# Mutating a minibinder against the ribosomal silencing factor RsfS

The target is RsfS from Planctomycetota: MEYSAHDFAIKAAQIASELNCTDLVVLDLAGRSPATDFFVIGTGTSDRQMRTIADDIAEAGRKMGFGLFGRAGYEQGRWILLDFVTVVVHLFDSEYRQYYDLELLWGDAKKVDWEK

The starting binder is: SAREIRREFLEAAQELMEEFEREHERRERFSEEEWREIQRETARSLRDIYRDFVEELREEEEEERRRR

Backbone model:
């Protein structure tokens, strides 16, 4: 079975939601930016929760054919970036989320309905 | 190369996160206004890192086109 980056982005958001990540947004950037095709952005409640979400997303990516190119902030656990190349995941703690408005950086991007 | 540009982006992001953590460890030394400014500066720096990342990737794509 082959999965699209769209499928993986949705799966990542669902994993984060199941582990109580909030304010989840999936942005479709395909054709608009060379950085990635999809962003998944969410707010976490603790460093342990966000590391667990990051680990579970990376495992799902491995199984679905989306390898982790790299990550940042994993040990600090206040803002975790997972780079799968065609999908980039950002997890922010609640204190920090209010200062990032990544949706405004890519304001033309379509929001994906990930709750299905 | 696009891989090298992407690696540099991740390194810059990691450095920003480490700097913010060091400031957070000293949180009590800052007034509320100073702390809000640190948070705004960190957010601005992330946006700058992303803009540079996108610009460098676009430049690499143009250079690859010219070599063809």

Every structure and effect described here comes from computer prediction, not from measurement.

## Round 1: M17I, F20V, F53L

Problem: What happens when three hydrophobic binder residues become more compact?

Solution: The trio is predicted to be advantageous and becomes the working design. On the first helix, I17 keeps methionine's contacts with target A72, G73 and W79, while V20 stays against target Y96 and trades R78 for Y100. On the second, L53 still meets target A35. Valine may fit better beside the tyrosines, though no mutation can be credited alone.

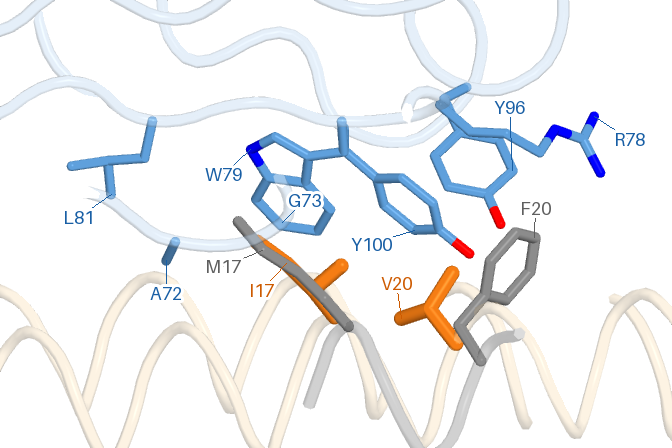
M17I and F20V near target W79, Y96 and Y100, with old side chains gray, new ones orange and target residues blue. Here and below, any dashes link polar atoms that lie close in one sampled model; the text counts only contacts that most of the models share.

## Round 2: A13G, E21L, L57K

Problem: Can the binder take a glycine, a leucine for an acid, and a lysine for a leucine?

Solution: The prediction is severely damaging, with no reliable placement of the binder. Previously, A13 grazed target A72 and L81, E21 hydrogen-bonded to target Y96, and L57 rested on target P34. Glycine may loosen the helix, and leucine cannot make that hydrogen bond.

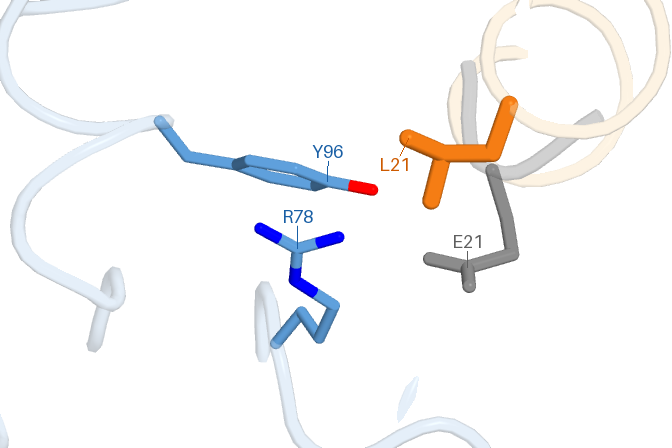
E21L near target R78 and Y96, overlaid on the earlier pose.

## Round 3: L10V, L16M, L46F, Y50E

Problem: How does reshaping three leucines combine with turning a tyrosine into an acid?

Solution: Together they are predicted to be very damaging. Y50 lay against target F39, H90, L102 and W106 and hydrogen-bonded to H90; glutamate only skims this largely nonpolar patch, a likely cost. V10 loses target D83. M16 keeps target W79, and F46 adds target L81 and H90, without rescuing the set.

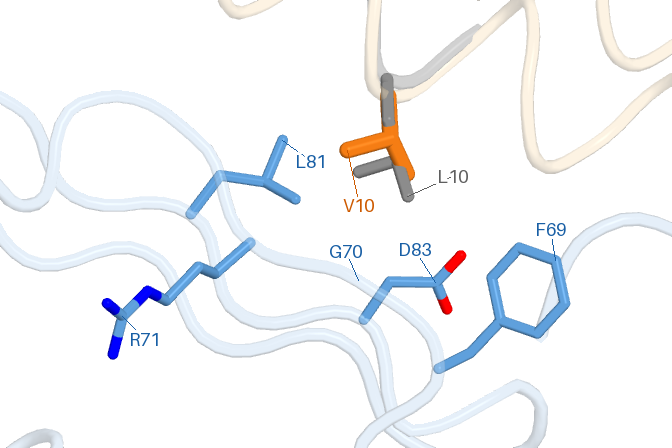
L10V beside target F69, G70, R71 and D83.

## Round 4: R3Q, R6K, Q14F, I17M

Problem: What follows from four substitutions along the first helix, including both of its interface arginines?

Solution: This set is predicted to be severely damaging, leaving the binding pose uncertain. R6 formed a salt bridge with target D83 and a hydrogen bond to the target's A35 backbone; lysine keeps the charge but may not span both. F14 cannot reproduce glutamine's bond to the target's G73 backbone. Changes to R3, on target F69, and I17, on target W79, blur the cause.

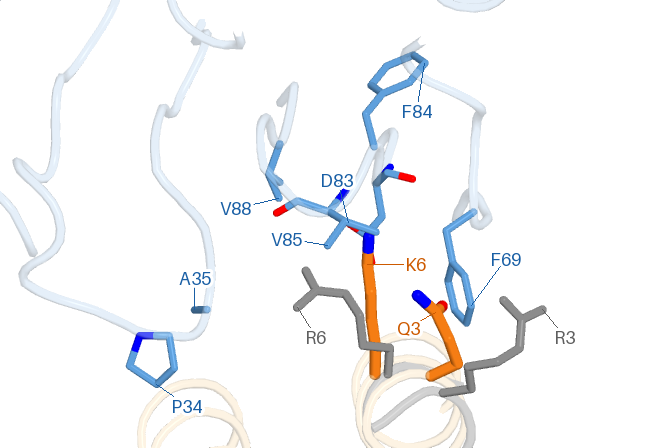
R6K and R3Q near target A35, F69 and D83, overlaid on the earlier pose.

## Round 5: R3M, E21L, E61W

Problem: What if three charged binder residues become hydrophobic?

Solution: The predicted effect is strongly damaging. M3 retains target F69, and W61 makes no lasting contact where glutamate brushed target P34. L21 lies against target Q76, R78 and Y96 but gives up the hydrogen bond to Y96. Both variants carrying E21L fare badly, suggesting that these polar neighbors prefer a polar partner.

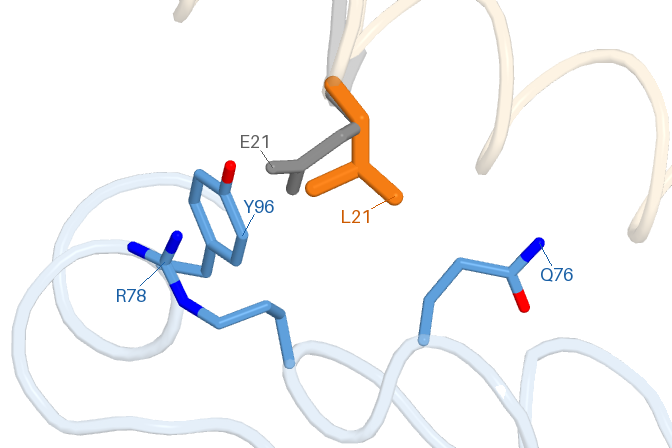
E21L among target Q76, R78 and Y96.

## Round 6: E18P, T42E, E61W

Problem: How does the binder respond to a mid-helix proline, a new acid and a tryptophan?

Solution: The combination is predicted to be damaging. E42 adds a hydrogen bond to target Y100, which threonine only leaned on, and P18 moves closer to target Q76; W61 again finds no partner. Proline disrupts helical hydrogen bonding, which may explain why binder F9 leaves target L81 and binder Q14 switches from the target's G73 backbone to that of R71.

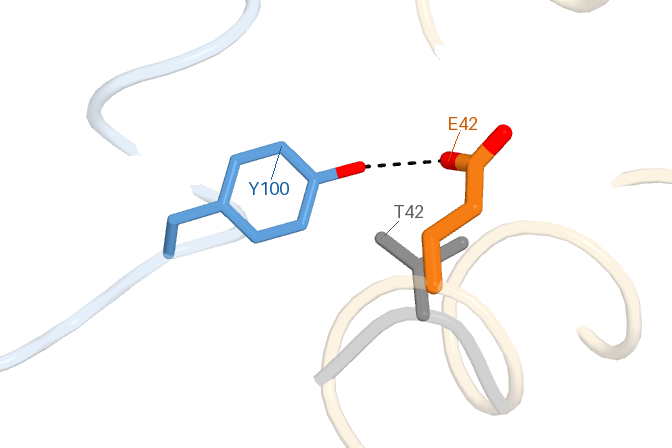
T42E next to target Y100.

## Round 7: A13M, E21D, A43Q, V54I

Problem: What comes of enlarging three small residues and shortening an acid?

Solution: These mutations are predicted to be advantageous, and all four join the working design. M13 reaches target W79 and L81, where alanine hardly made contact. I54 extends valine's contact with target P34 to A35 and W106. Q43 hydrogen-bonds to the target's Y99 backbone, where alanine had no partner, and D21 keeps the bond to target Y96 while adding Q76. Filling nonpolar gaps while preserving polar pairing plausibly explains the shared gain.

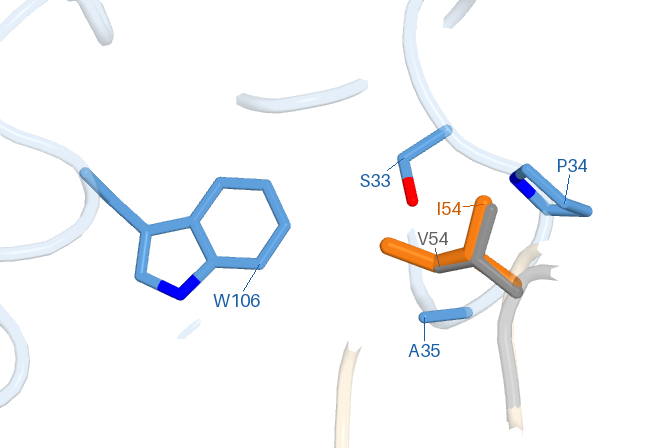
V54I beside target P34, A35 and W106.

## Round 8: R6M, I17Y, L46Q, I54S

Problem: Can an arginine turn nonpolar while three aliphatic residues gain polar groups?

Solution: The result is predicted to be severely damaging, and no dependable pose emerges. Methionine cannot form R6's salt bridge with target D83. The other mutations bring polar groups to spots where I17 and L46 covered target W79 and I54 covered target P34 and W106. Any of these could contribute.

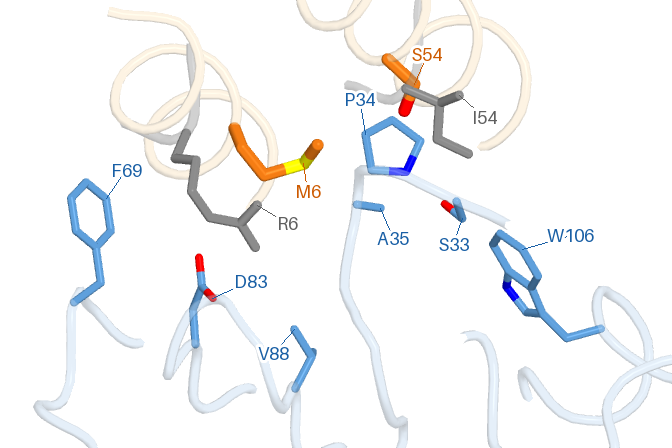
R6M and I54S near target D83, P34 and W106, overlaid on the earlier pose.

## Round 9: L10A, D21E, Q43L, E61K

Problem: What does trimming L10 do alongside three changes to polar residues?

Solution: The four are predicted to be damaging. A10 loses leucine's contacts with target F69 and D83, probably leaving a gap. E21 drops the hydrogen bond to target Y96, and L43 exchanges the bond to the target's Y99 backbone for contact with L104. K61 stays clear of the target.

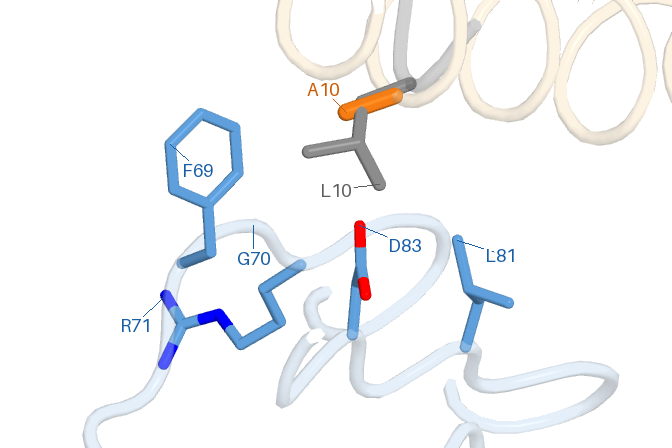
L10A near target F69, G70 and D83.

## Round 10: I17M, E25Q, R58W

Problem: What happens when methionine returns at 17, with a new amide and a new tryptophan?

Solution: This time the mutations are predicted to be tolerated, with no real change, so the working design stands. M17 keeps target A72 and W79 but loses G73, W58 rests on target P34 as arginine did, and Q25 gives up only a glancing contact with target Q76. Methionine thus seems an unlikely main cause of round 4's result.

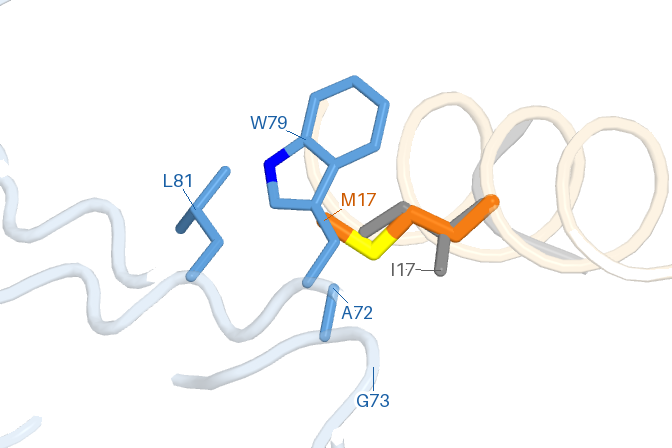
I17M beside target A72, G73 and W79.

## Round 11: R3G, M13Y, Q14L

Problem: How do glycine, tyrosine and leucine fare in the first helix?

Solution: They are predicted to be highly damaging. G3 scarcely reaches target F69, Y13 keeps target L81 but loses W79, and L14 forfeits the bond to the target's G73 backbone. Binder F9 and Y50 also lose packing on target L81 and H90, respectively, so the rigid ring at 13 may disturb its neighbors.

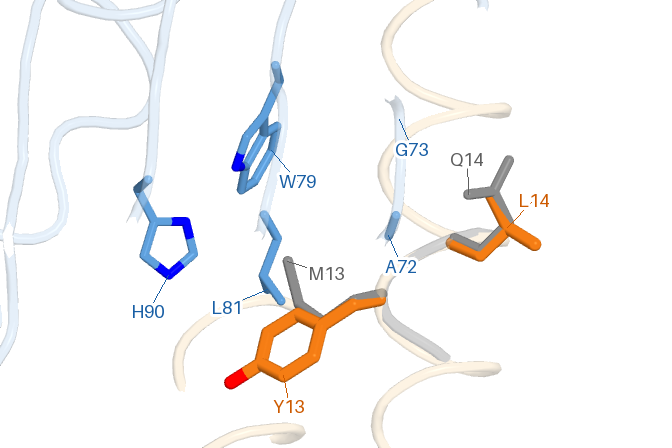
M13Y and Q14L near target G73, W79 and L81.

## Round 12: R6A, R47N, I54T

Problem: What is the effect of shrinking two arginines and giving position 54 a hydroxyl?

Solution: A strongly damaging effect is predicted. A6 still touches target F69 but loses V85, the D83 salt bridge and the A35 backbone bond. T54 retains only target P34, while N47 stays on target L105. Every R6 replacement so far accompanies a large decline, pointing to arginine's reach and hydrogen bonding, although none is tested alone.

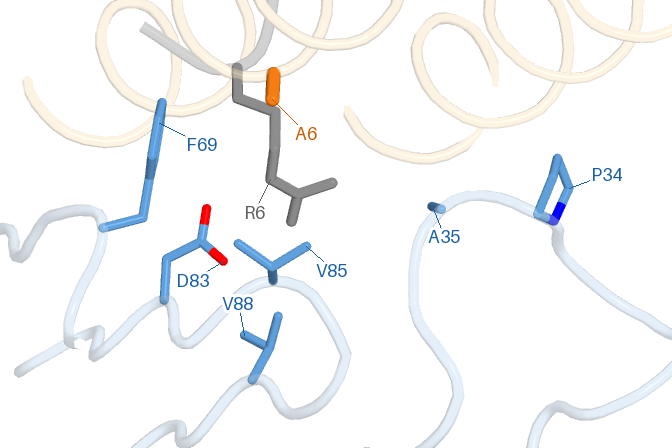
R6A near target A35, F69, D83 and V85.

## Round 13: R3K, V20E, I54Y

Problem: Do lysine at 3, an acid at 20 and a ring at 54 suit the target?

Solution: The set is predicted to be damaging. K3 preserves contact with target F69. E20 gains a hydrogen bond to target Y100, but binder H24 loses its own, and a charge between aromatic rings may be costly. Y54 shifts toward target S33, keeping P34 but leaving A35 and W106.

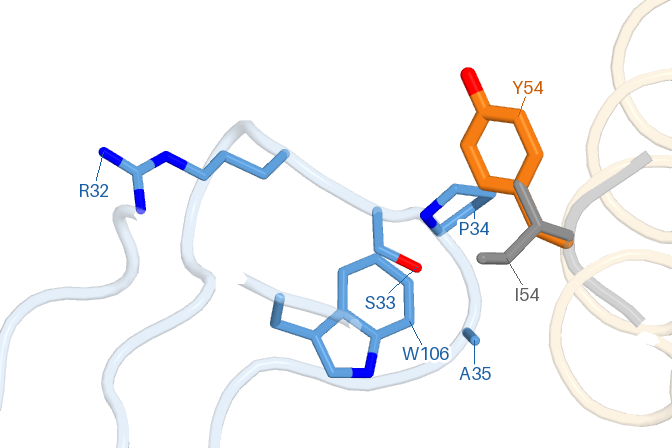
I54Y near target S33, P34, A35 and W106.

## Round 14: L10Q, W35V, T42I

Problem: What happens with glutamine at 10 and branched hydrophobic residues at 35 and 42?

Solution: These changes are predicted to be damaging. Q10 adds hydrogen bonds to target D83 and the R71 backbone, but these may merely replace bonds to water. V35 loses tryptophan's packing and hydrogen bond with target Y99, another plausible cost. I42 meets target Y100 as threonine did.

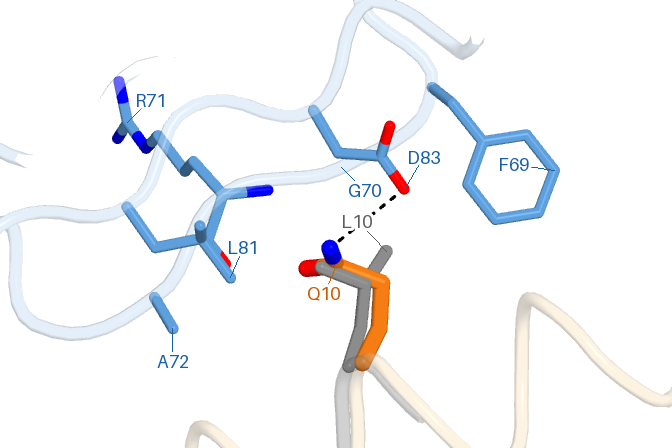
L10Q beside target F69, R71 and D83.

## Round 15: R3Y, I17Y, W35M, T42W

Problem: How does the interface handle three new aromatic rings and the removal of another?

Solution: The outcome is predicted to be very damaging. Y17 keeps target G73 and W79 but loses A72, perhaps being too bulky here, and M35 lets go of target Y99. Y3 stays on target F69, and W42 adds target Y99 to Y100. The contacts do not fully explain so large a decline.

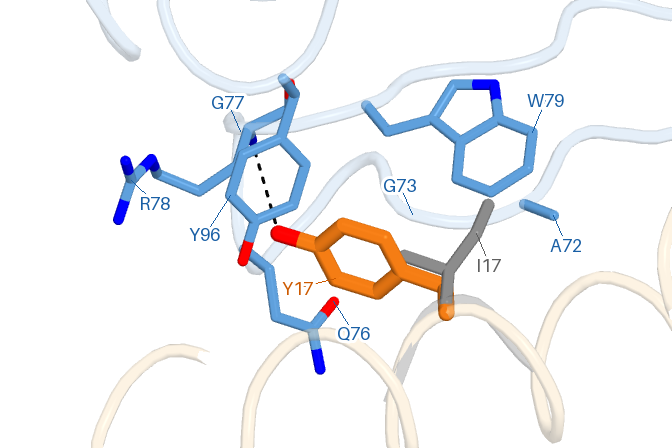
I17Y near target A72, G73 and W79.

## Round 16: D21Y, L53V, I54W

Problem: What do larger residues at 21 and 54 do alongside a smaller one at 53?

Solution: The prediction for this trio is damaging. Y21 gains target R78 but loses the Y96 hydrogen bond. W54 keeps isoleucine's partners and adds a bond to target S33, yet V53 leaves target A35 and binder L57 leaves target P34. The large ring may crowd this loop.

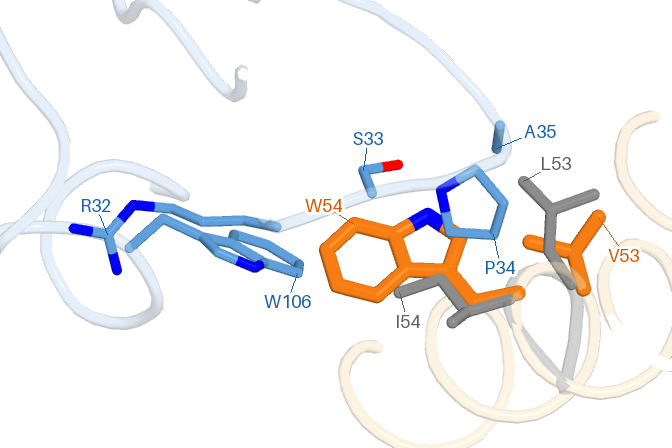
I54W and L53V near target S33, P34, A35 and W106.

## Round 17: R3M, V20L, Q43F

Problem: What results from making three interface positions more hydrophobic?

Solution: The variant is predicted to be damaging. M3 keeps target F69, L20 adds target W79, and F43 packs against target Y100, L104 and L105. However, the hydrogen bonds from binder positions 43 and 35 to target Y99, and from binder H24 to target Y100, disappear. Extra bulk may displace this polar network.

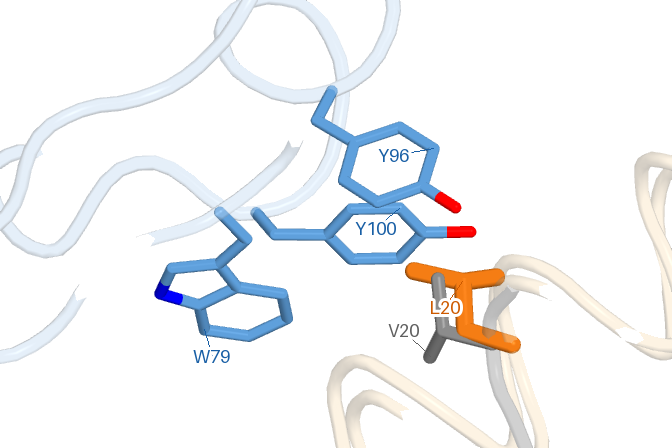
V20L among target W79, Y96 and Y100.

## What the predictions favor

The best design is the round 7 working design, predicted to be far better than the start. It carries A13M, M17I, F20V, E21D, A43Q, F53L and V54I.

Its sequence is: SAREIRREFLEAMQELIEEVDREHERRERFSEEEWREIQRETQRSLRDIYRDLIEELREEEEEERRRR

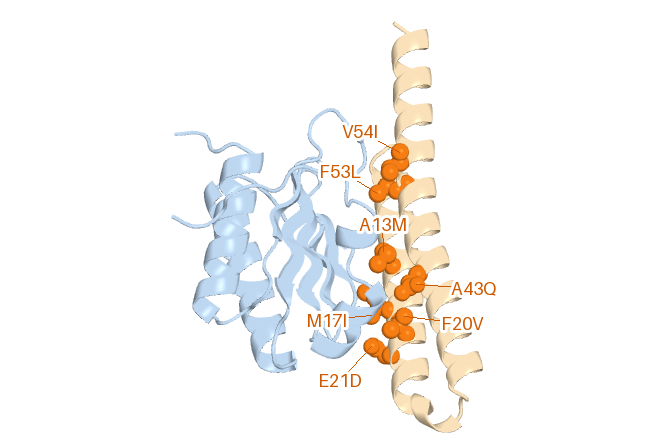
The final complex, with the target pale blue, the binder pale orange and the changed side chains as orange spheres.

Because mutations come in groups, preferences at single positions are inferences. The predictions favor moderately sized hydrophobic residues over the target's strands: leucine at binder position 10 against F69, methionine at 13 against W79 and L81, and isoleucine or methionine at 17. Valine at 20 suits target Y96 and Y100, while leucine at 53 and isoleucine at 54 suit the target's P34–A35 loop.

They also favor specific polar partners: binder R6 for target D83 and A35, binder Q14 for the target's G73 backbone, binder D21 for target Y96, binder W35 and Q43 for target Y99, and binder Y50 for target H90 and its nonpolar surroundings.

They disfavor glycine or proline in the first helix, large rings at 13, 17 and 54, acids at 20 and 50, and shrinking 6, 10 or 54. Above all, they argue against trading an established hydrogen bond for extra bulk.